Changing a nanobody against ribosomal protein uL23

The nanobody covers a largely hydrophobic surface of large ribosomal subunit protein uL23, formed from strands, helices and loops and bordered by charged side chains.

Target sequence: MRIMDARDVVLAPLITEKSMANTMGQQYTFRVASAATKTQIRHAVEDIFKVNVTKVNTTNVKGKMKSFSRRRARPTSGKQSDWKKAIVTLKDGQKIELGGVNFFEQ

Starting nanobody: QVQLQESGGGLVQAGGSLRLSCAASGSISDFVSLGWYRQAPGKQRELVAVIILNKQSQADSVKGRFTISRDNAKNTVYLQMDSLRPEDTAVYYCNAQRYGIGYIEYWGQGTQVTVSS

Modelled complex:
């Protein structure tokens, strides 16, 4: 299938003290597919959570390596744990609730 | 409306194992959260293990002993409980959450787990 399903774009919530604090400003942080574009991330979040996304910021995160290339600056496409962090900003007044513990409590 | 039905509870000796099942009456593939909660007598209901999107998490008290999993083809969520302790004695509830017209949450009726010393 050529079209990425939303659940293949948005993989997991990222729960840290910083990301929890960001929810006070309508910002929610997710692990997303490394190949996902900001547009794909926006559409996937809107589809899964039925919200309106006003902004998407992304950061590439390198996975931990078991073995290290001798050419450390050389990009490697073979690493399996590379992932992308996305911070999405929601329309005012919207929020995302996940799990029974409300990981995104205000 | 999706209905959740737990099974697999019962009496087991400390150190033993049980596998809980939560059968859904419909597809679980689009659920955002699938989880297990427990409530011991006189205690508040607490989260035991959860799958949020593709991420599994467990309460510290059961980490390394309990494993949550899902089988979308069978519309079933599992809780494998190993190395059971008397303090694991509780009613275990299945929970599922998704978005449709708003946020939608489903609970099962619960299944009793009793761990004897």
């Amino acid at each position: 299938m050529r079209i990425m399903d939303a659940r293949d774009v948005v993989l997991a919530p990222l729960i840290t003290e910083k990301s929890m604090a960001n929810t006070m400003g309508q910002q929610y942080t997710f692990r997303v597919a490394s190949a996902a574009t900001k547009t794909q991330i926006r559409h996937a979040v809107e589809d899964i959570f039925k919200v309106n996304v006003t902004k998407v910021n992304t950061t590439n995160v390198k996975g931990k390596m078991k073995s290290f290339s001798r050419r450390r600056a050389r990009p490697t496409s073979g690493k399996q744990s590379d992932w992308k962090k996305a911070i999405v900003t929601l329309k005012d007044g919207q929020k995302i609730e996940l799990g029974g513990v409300n990981f995104f409590e205000q | 409306q999706v209905q959740l039905q737990e099974s697999g509870g019962g009496l087991v000796q400390a150190g033993g194992s049980l596998r809980l099942s939560c059968a859904a009456s419909g597809s679980i593939s689009d659920f955002v959260s699938l989880g297990w909660y427990r409530q011991a007598p006189g205690k508040q209901r607490e989260l035991v293990a959860v799958i949020i999107l593709n991420k599994q998490s467990q309460a510290d008290s059961v980490k390394g002993r309990f494993t949550i999993s899902r089988d979308n083809a069978k519309n079933t969520v599992y809780l494998q409980m190993d190395s059971l302790r008397p303090e694991d004695t509780a009613v275990y509830y299945c929970n599922a959450q998704r978005y449709g017209i708003g946020y939608i949450e489903y609970w099962g009726q619960g299944t009793q787990v009793t761990v004897s010393s």

All structures and binding outcomes here are computational predictions, and none has been measured. Numbering runs sequentially along each chain, not by an antibody scheme. Every change is in the nanobody, and each variant is compared with its parent, the best design so far.

Problem: What does S57K do in CDR2?

Solution: It is predicted to be damaging. S57 has no steady contact with the target, yet the lysine variant cannot be placed confidently. The contacts do not explain this.

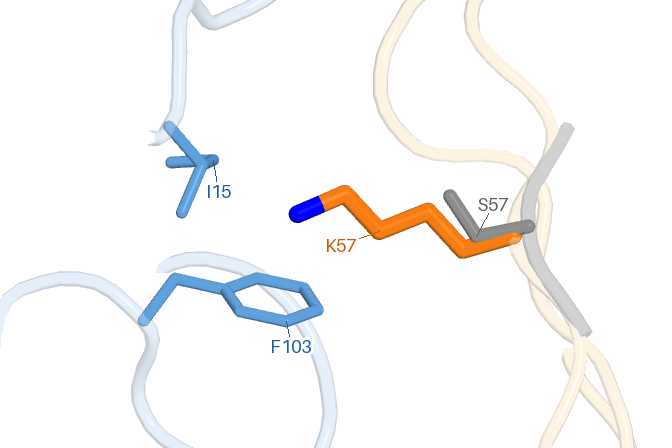
S57K overlaid on the parent's pose near target I15 and F103, with the old side chain gray, the new one orange and target residues blue. Only one of the repeated predictions is pictured each time, with dashes for its possible hydrogen bonds; the description keeps to bonds found in a majority of the models.

Problem: How does L53D, also in CDR2, fare?

Solution: The prediction is severely damaging. L53 nestles against target L11, A12, F30 and F49, while the variant has no reliable pose. Burying a carboxylate among these nonpolar groups is probably costly.

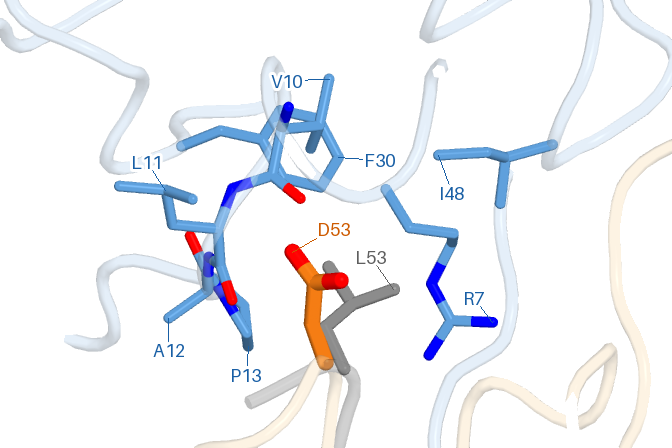
L53D overlaid on the parent's pose, with target L11, A12 and F30.

Problem: What follows from Q97M in CDR3?

Solution: This is predicted to be very damaging. Q97 rests on target G99 and hydrogen-bonds to its backbone. Methionine is similar in length but lacks the amide, which may be why no clear binding mode emerges.

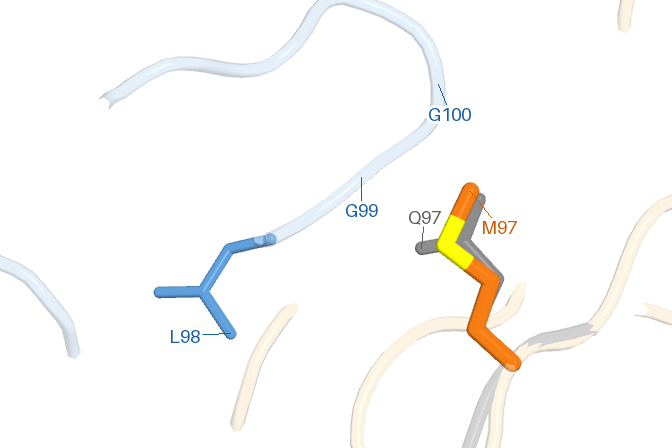
Q97M overlaid on the parent's pose, with target L98, G99 and G100.

Problem: What happens with Y99N in CDR3?

Solution: The change is predicted to be highly damaging. Y99 lies against target F49 and hydrogen-bonds to the backbone of target E97. Asparagine is polar but probably too short to do both, and the variant's placement is uncertain.

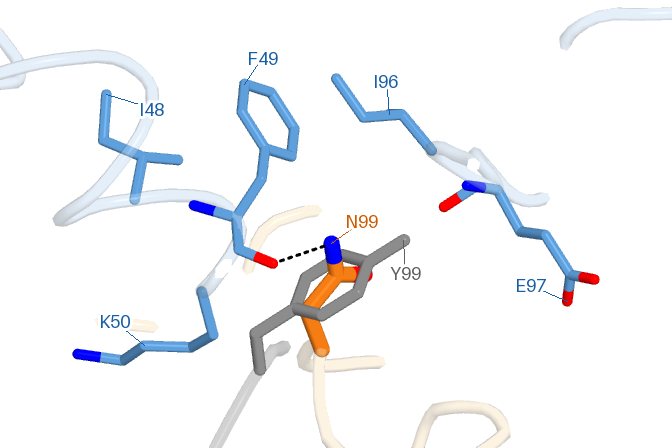
Y99N beside target F49 and E97.

Problem: And Y99P?

Solution: Proline is predicted to be damaging, though less so than asparagine. No dependable pose is found, plausibly because its small ring replaces neither the aromatic face nor the hydroxyl.

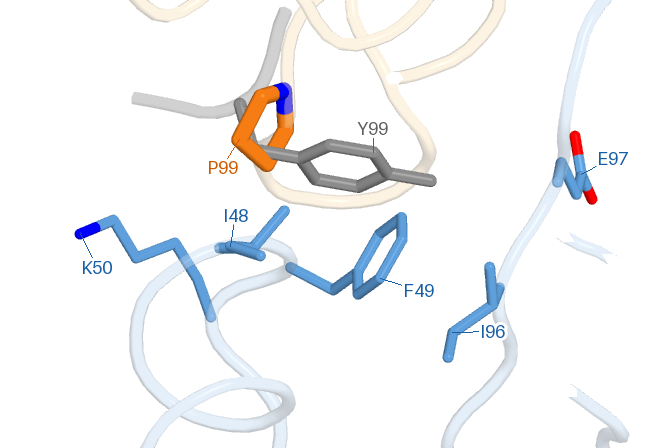
Y99P with target F49, K50 and E97.

Problem: Back in CDR2, what about L53A?

Solution: Alanine is predicted to be very damaging, and leaves the pose unresolved. It adds no charge, so the likely cost is the missing leucine bulk against target L11, A12, F30 and F49.

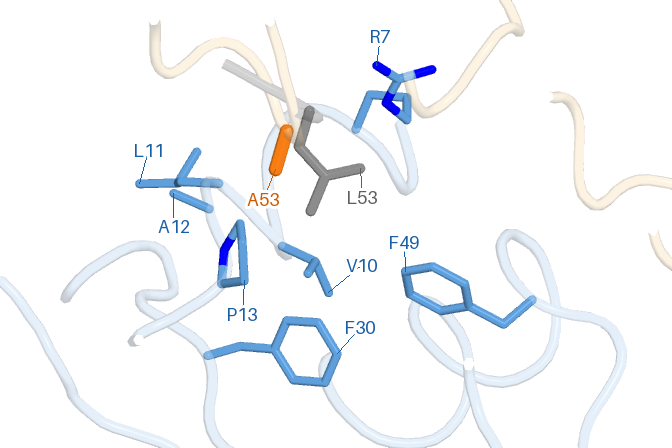
L53A overlaid on the parent's pose, with target L11, F30 and F49.

Problem: How does Y99R compare with the parent?

Solution: It is predicted to be severely damaging, with no trustworthy pose. Arginine is long and donates hydrogen bonds, but a flexible, charged chain seems a poor substitute for a ring against target F49.

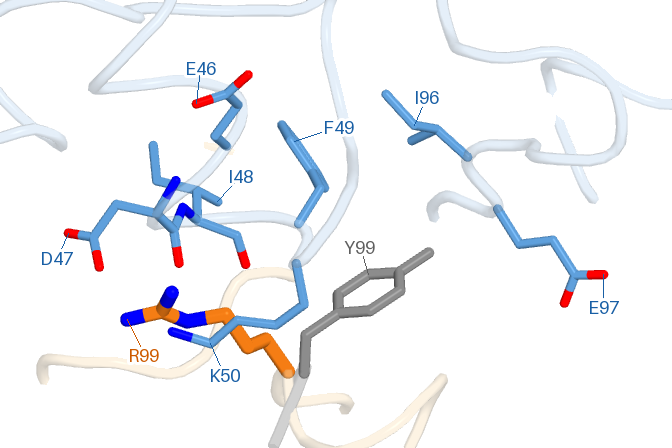
Y99R overlaid on the parent's pose, with target F49, K50 and E97.

Problem: What does N54W do in CDR2?

Solution: It is predicted to be tolerated, with no real gain, so the parent stays. N54 makes two hydrogen bonds to the backbone of target L11, one from its own backbone. Tryptophan keeps that one, leans on L11 and bonds to the backbone of target R7.

Elsewhere, nanobody F31 loses its backbone bond to R7, nanobody L53 leaves target F49, and nanobody R70 no longer sits near the like-charged R7. These gains and losses may cancel.

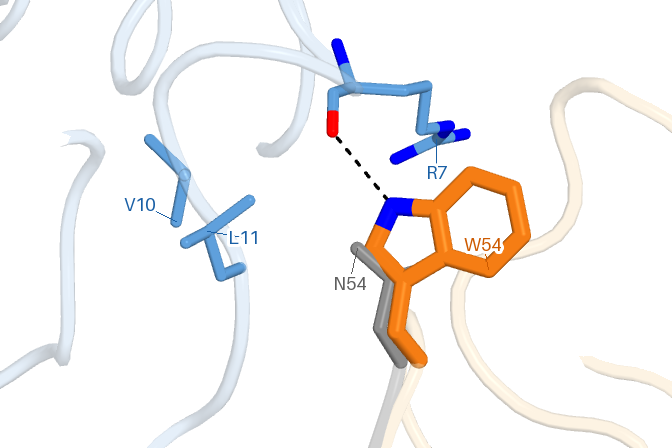
N54W with target R7, V10 and L11.

Problem: What is the effect of Y99E?

Solution: Glutamate is predicted to be very damaging, and the complex is poorly defined. Losing the ring on target F49 probably hurts, and a negative charge near target E97 may add to the cost.

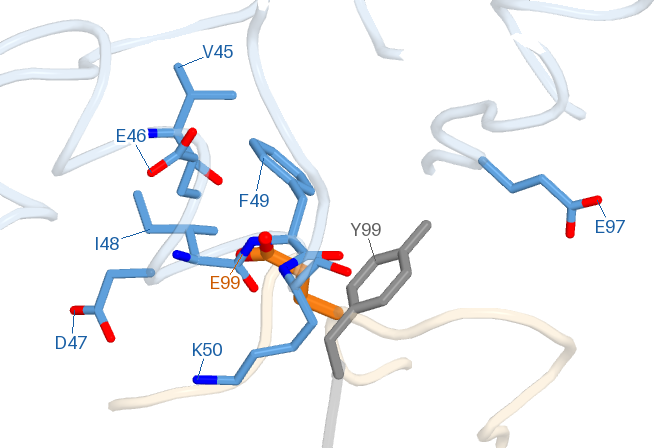
Y99E overlaid on the parent's pose, with target F49, K50 and E97.

Problem: How does I52R in CDR2 turn out?

Solution: The predicted outcome is highly damaging. I52 sits against target P13, L98 and F103, whereas the variant has no convincing pose. This oily patch presumably offers nothing to compensate a buried charge.

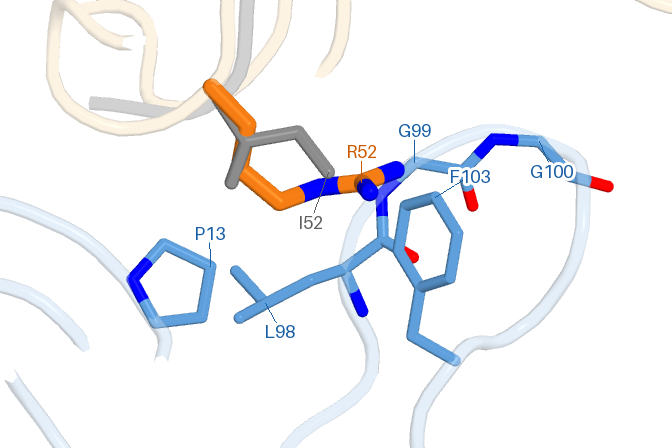
I52R overlaid on the parent's pose, with target P13, L98 and F103.

Problem: What about G100S in CDR3?

Solution: Serine is predicted to be tolerated, performing about like the parent, and is not kept. Both residues only graze target K50, suggesting room for a small side chain but little for it to grip.

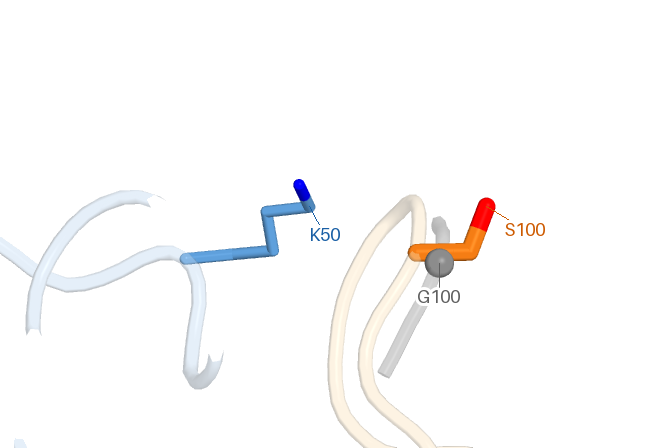
G100S next to target K50.

Problem: What comes of Y99M?

Solution: Methionine is predicted to be severely damaging, and the nanobody cannot be positioned with confidence. Hydrophobicity alone seems insufficient to replace tyrosine's flat ring on target F49 and its bond to target E97.

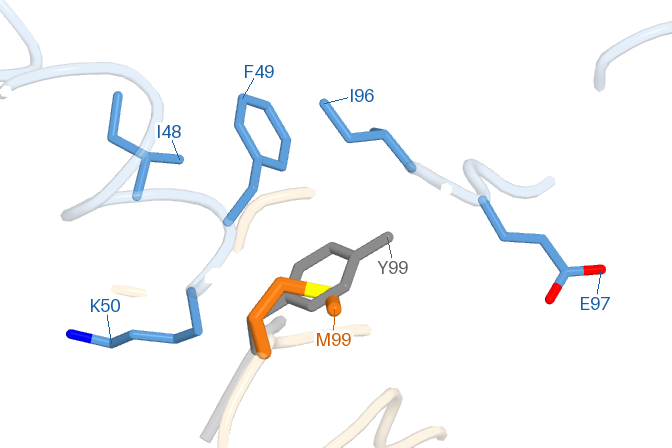
Y99M near target F49 and E97.

Problem: What does F31A do in CDR1?

Solution: The change is predicted to be tolerated, bringing no advantage, and the parent stays. Alanine retains the backbone hydrogen bond that F31 makes with target R7, so the ring appears dispensable.

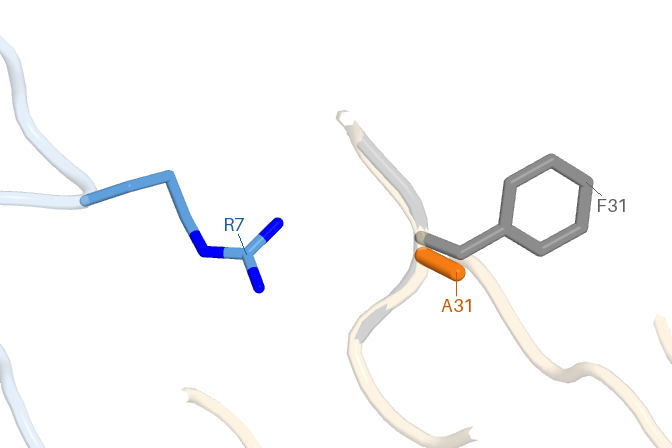
F31A beside target R7.

Problem: How does N54V fare?

Solution: Valine is predicted to be very damaging, and no firm pose results. Unlike asparagine and tryptophan, it has no side-chain hydrogen-bond donor. Its branching close to the main chain might also disturb the backbone pairing with target L11.

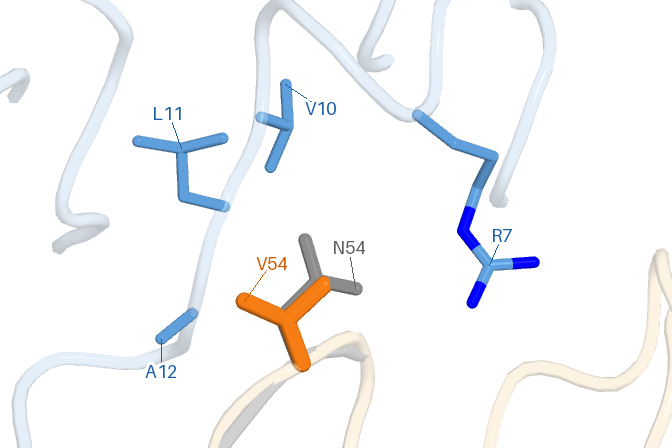
N54V overlaid on the parent's pose, with target R7, L11 and A12.

Problem: And Y99A?

Solution: It is predicted to be damaging, with an uncertain pose. A methyl group probably cannot span target F49 and E97. The contacts leave open why alanine and proline cost less than the larger replacements.

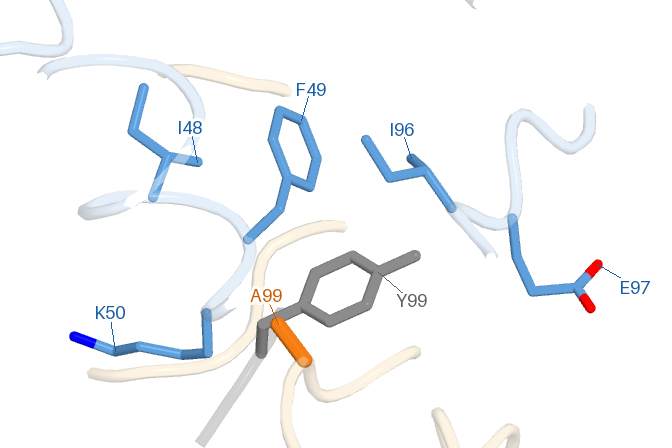
Y99A with target I48, F49 and E97.

Problem: What happens with N54R?

Solution: Arginine is predicted to be advantageous, and this variant becomes the parent. R54 keeps the backbone pairing with target L11 but gives up asparagine's second bond there. It lies along target L11 and D8, bonds to the backbone of target R7 and forms a salt bridge with D8.

Nanobody R70 also ceases to be close to R7. Tryptophan shares that relief and the R7 bond without an overall gain, so the salt bridge is a likely source of the benefit.

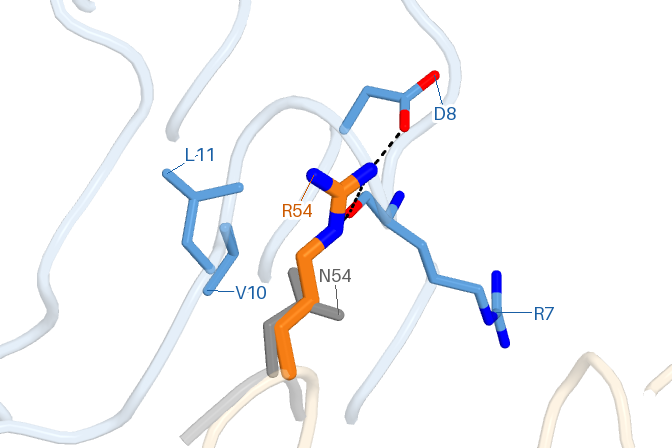
N54R with target R7, D8 and L11.

Problem: With R54 in place, what does the neighbouring change K55L do?

Solution: It is predicted to be advantageous and is carried forward with R54. Where lysine touches target A12, leucine settles against target P13 and F104. An uncharged, branched side chain probably suits these nonpolar rings better.

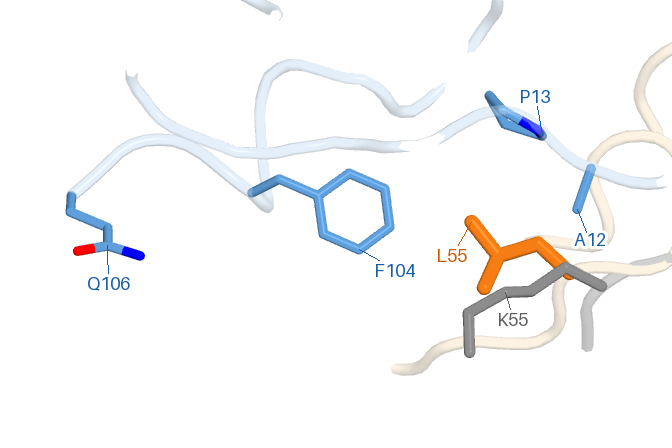
K55L with target A12, P13 and F104.

Problem: How does S57K fare in the parent carrying N54R + K55L?

Solution: Here it is predicted to be tolerated, with no clear gain, and is not adopted. S57 now touches target F103 and F104, as does lysine, and nanobody S33 gains a hydrogen bond to the backbone of target G99. The contrast with the earlier S57K variant suggests that this change depends on its surroundings.

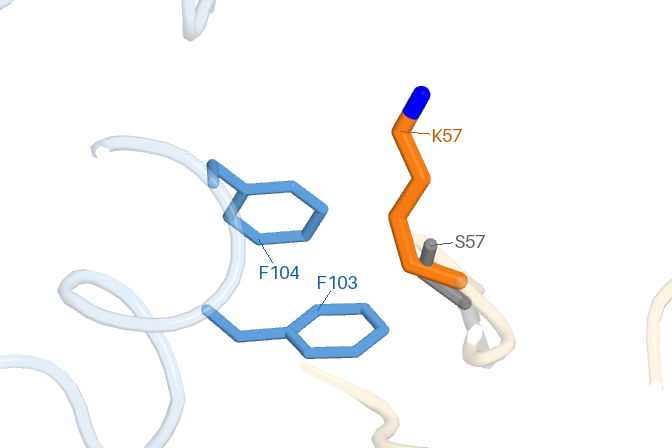
S57K beside target F103 and F104.

The best design overall is N54R + K55L. It is predicted to bind far better than the starting nanobody, although confidence in its modelled interface is only moderate.

Final nanobody: QVQLQESGGGLVQAGGSLRLSCAASGSISDFVSLGWYRQAPGKQRELVAVIILRLQSQADSVKGRFTISRDNAKNTVYLQMDSLRPEDTAVYYCNAQRYGIGYIEYWGQGTQVTVSS

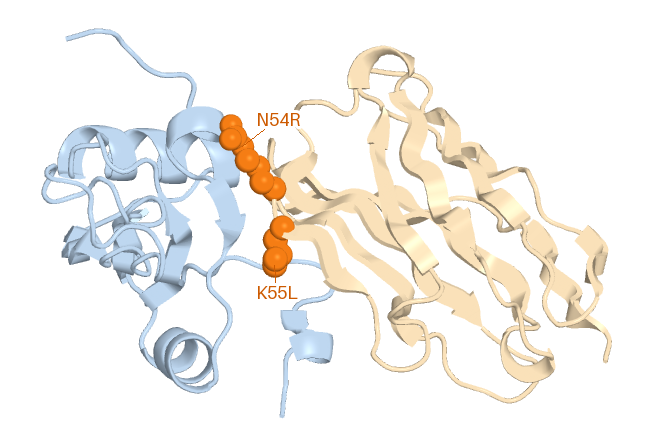
The final complex, with the target pale blue, the nanobody pale orange and the changed side chains as orange spheres.

The predictions favor a nonpolar CDR2 core on this target: I52 against target P13 and L98, L53 against target L11, A12, P13 and F30, and L55 against target P13 and F104. Beside it, they favor arginine at nanobody position 54, which pairs with the backbone of target L11 while reaching the acidic D8.

In CDR3, they favor side chains that can bond to exposed target backbone: Q97 to target G99, and Y99 to target E97, with its ring on target F49 and K50. Nanobody positions 31 and 100 accept the small residues tried, without benefit.

The changes to avoid, by these predictions, are charged residues at nanobody positions 52 and 53, shrinking L53, valine at 54, methionine at 97 and every tested replacement of Y99. Lysine at 57 is at best neutral.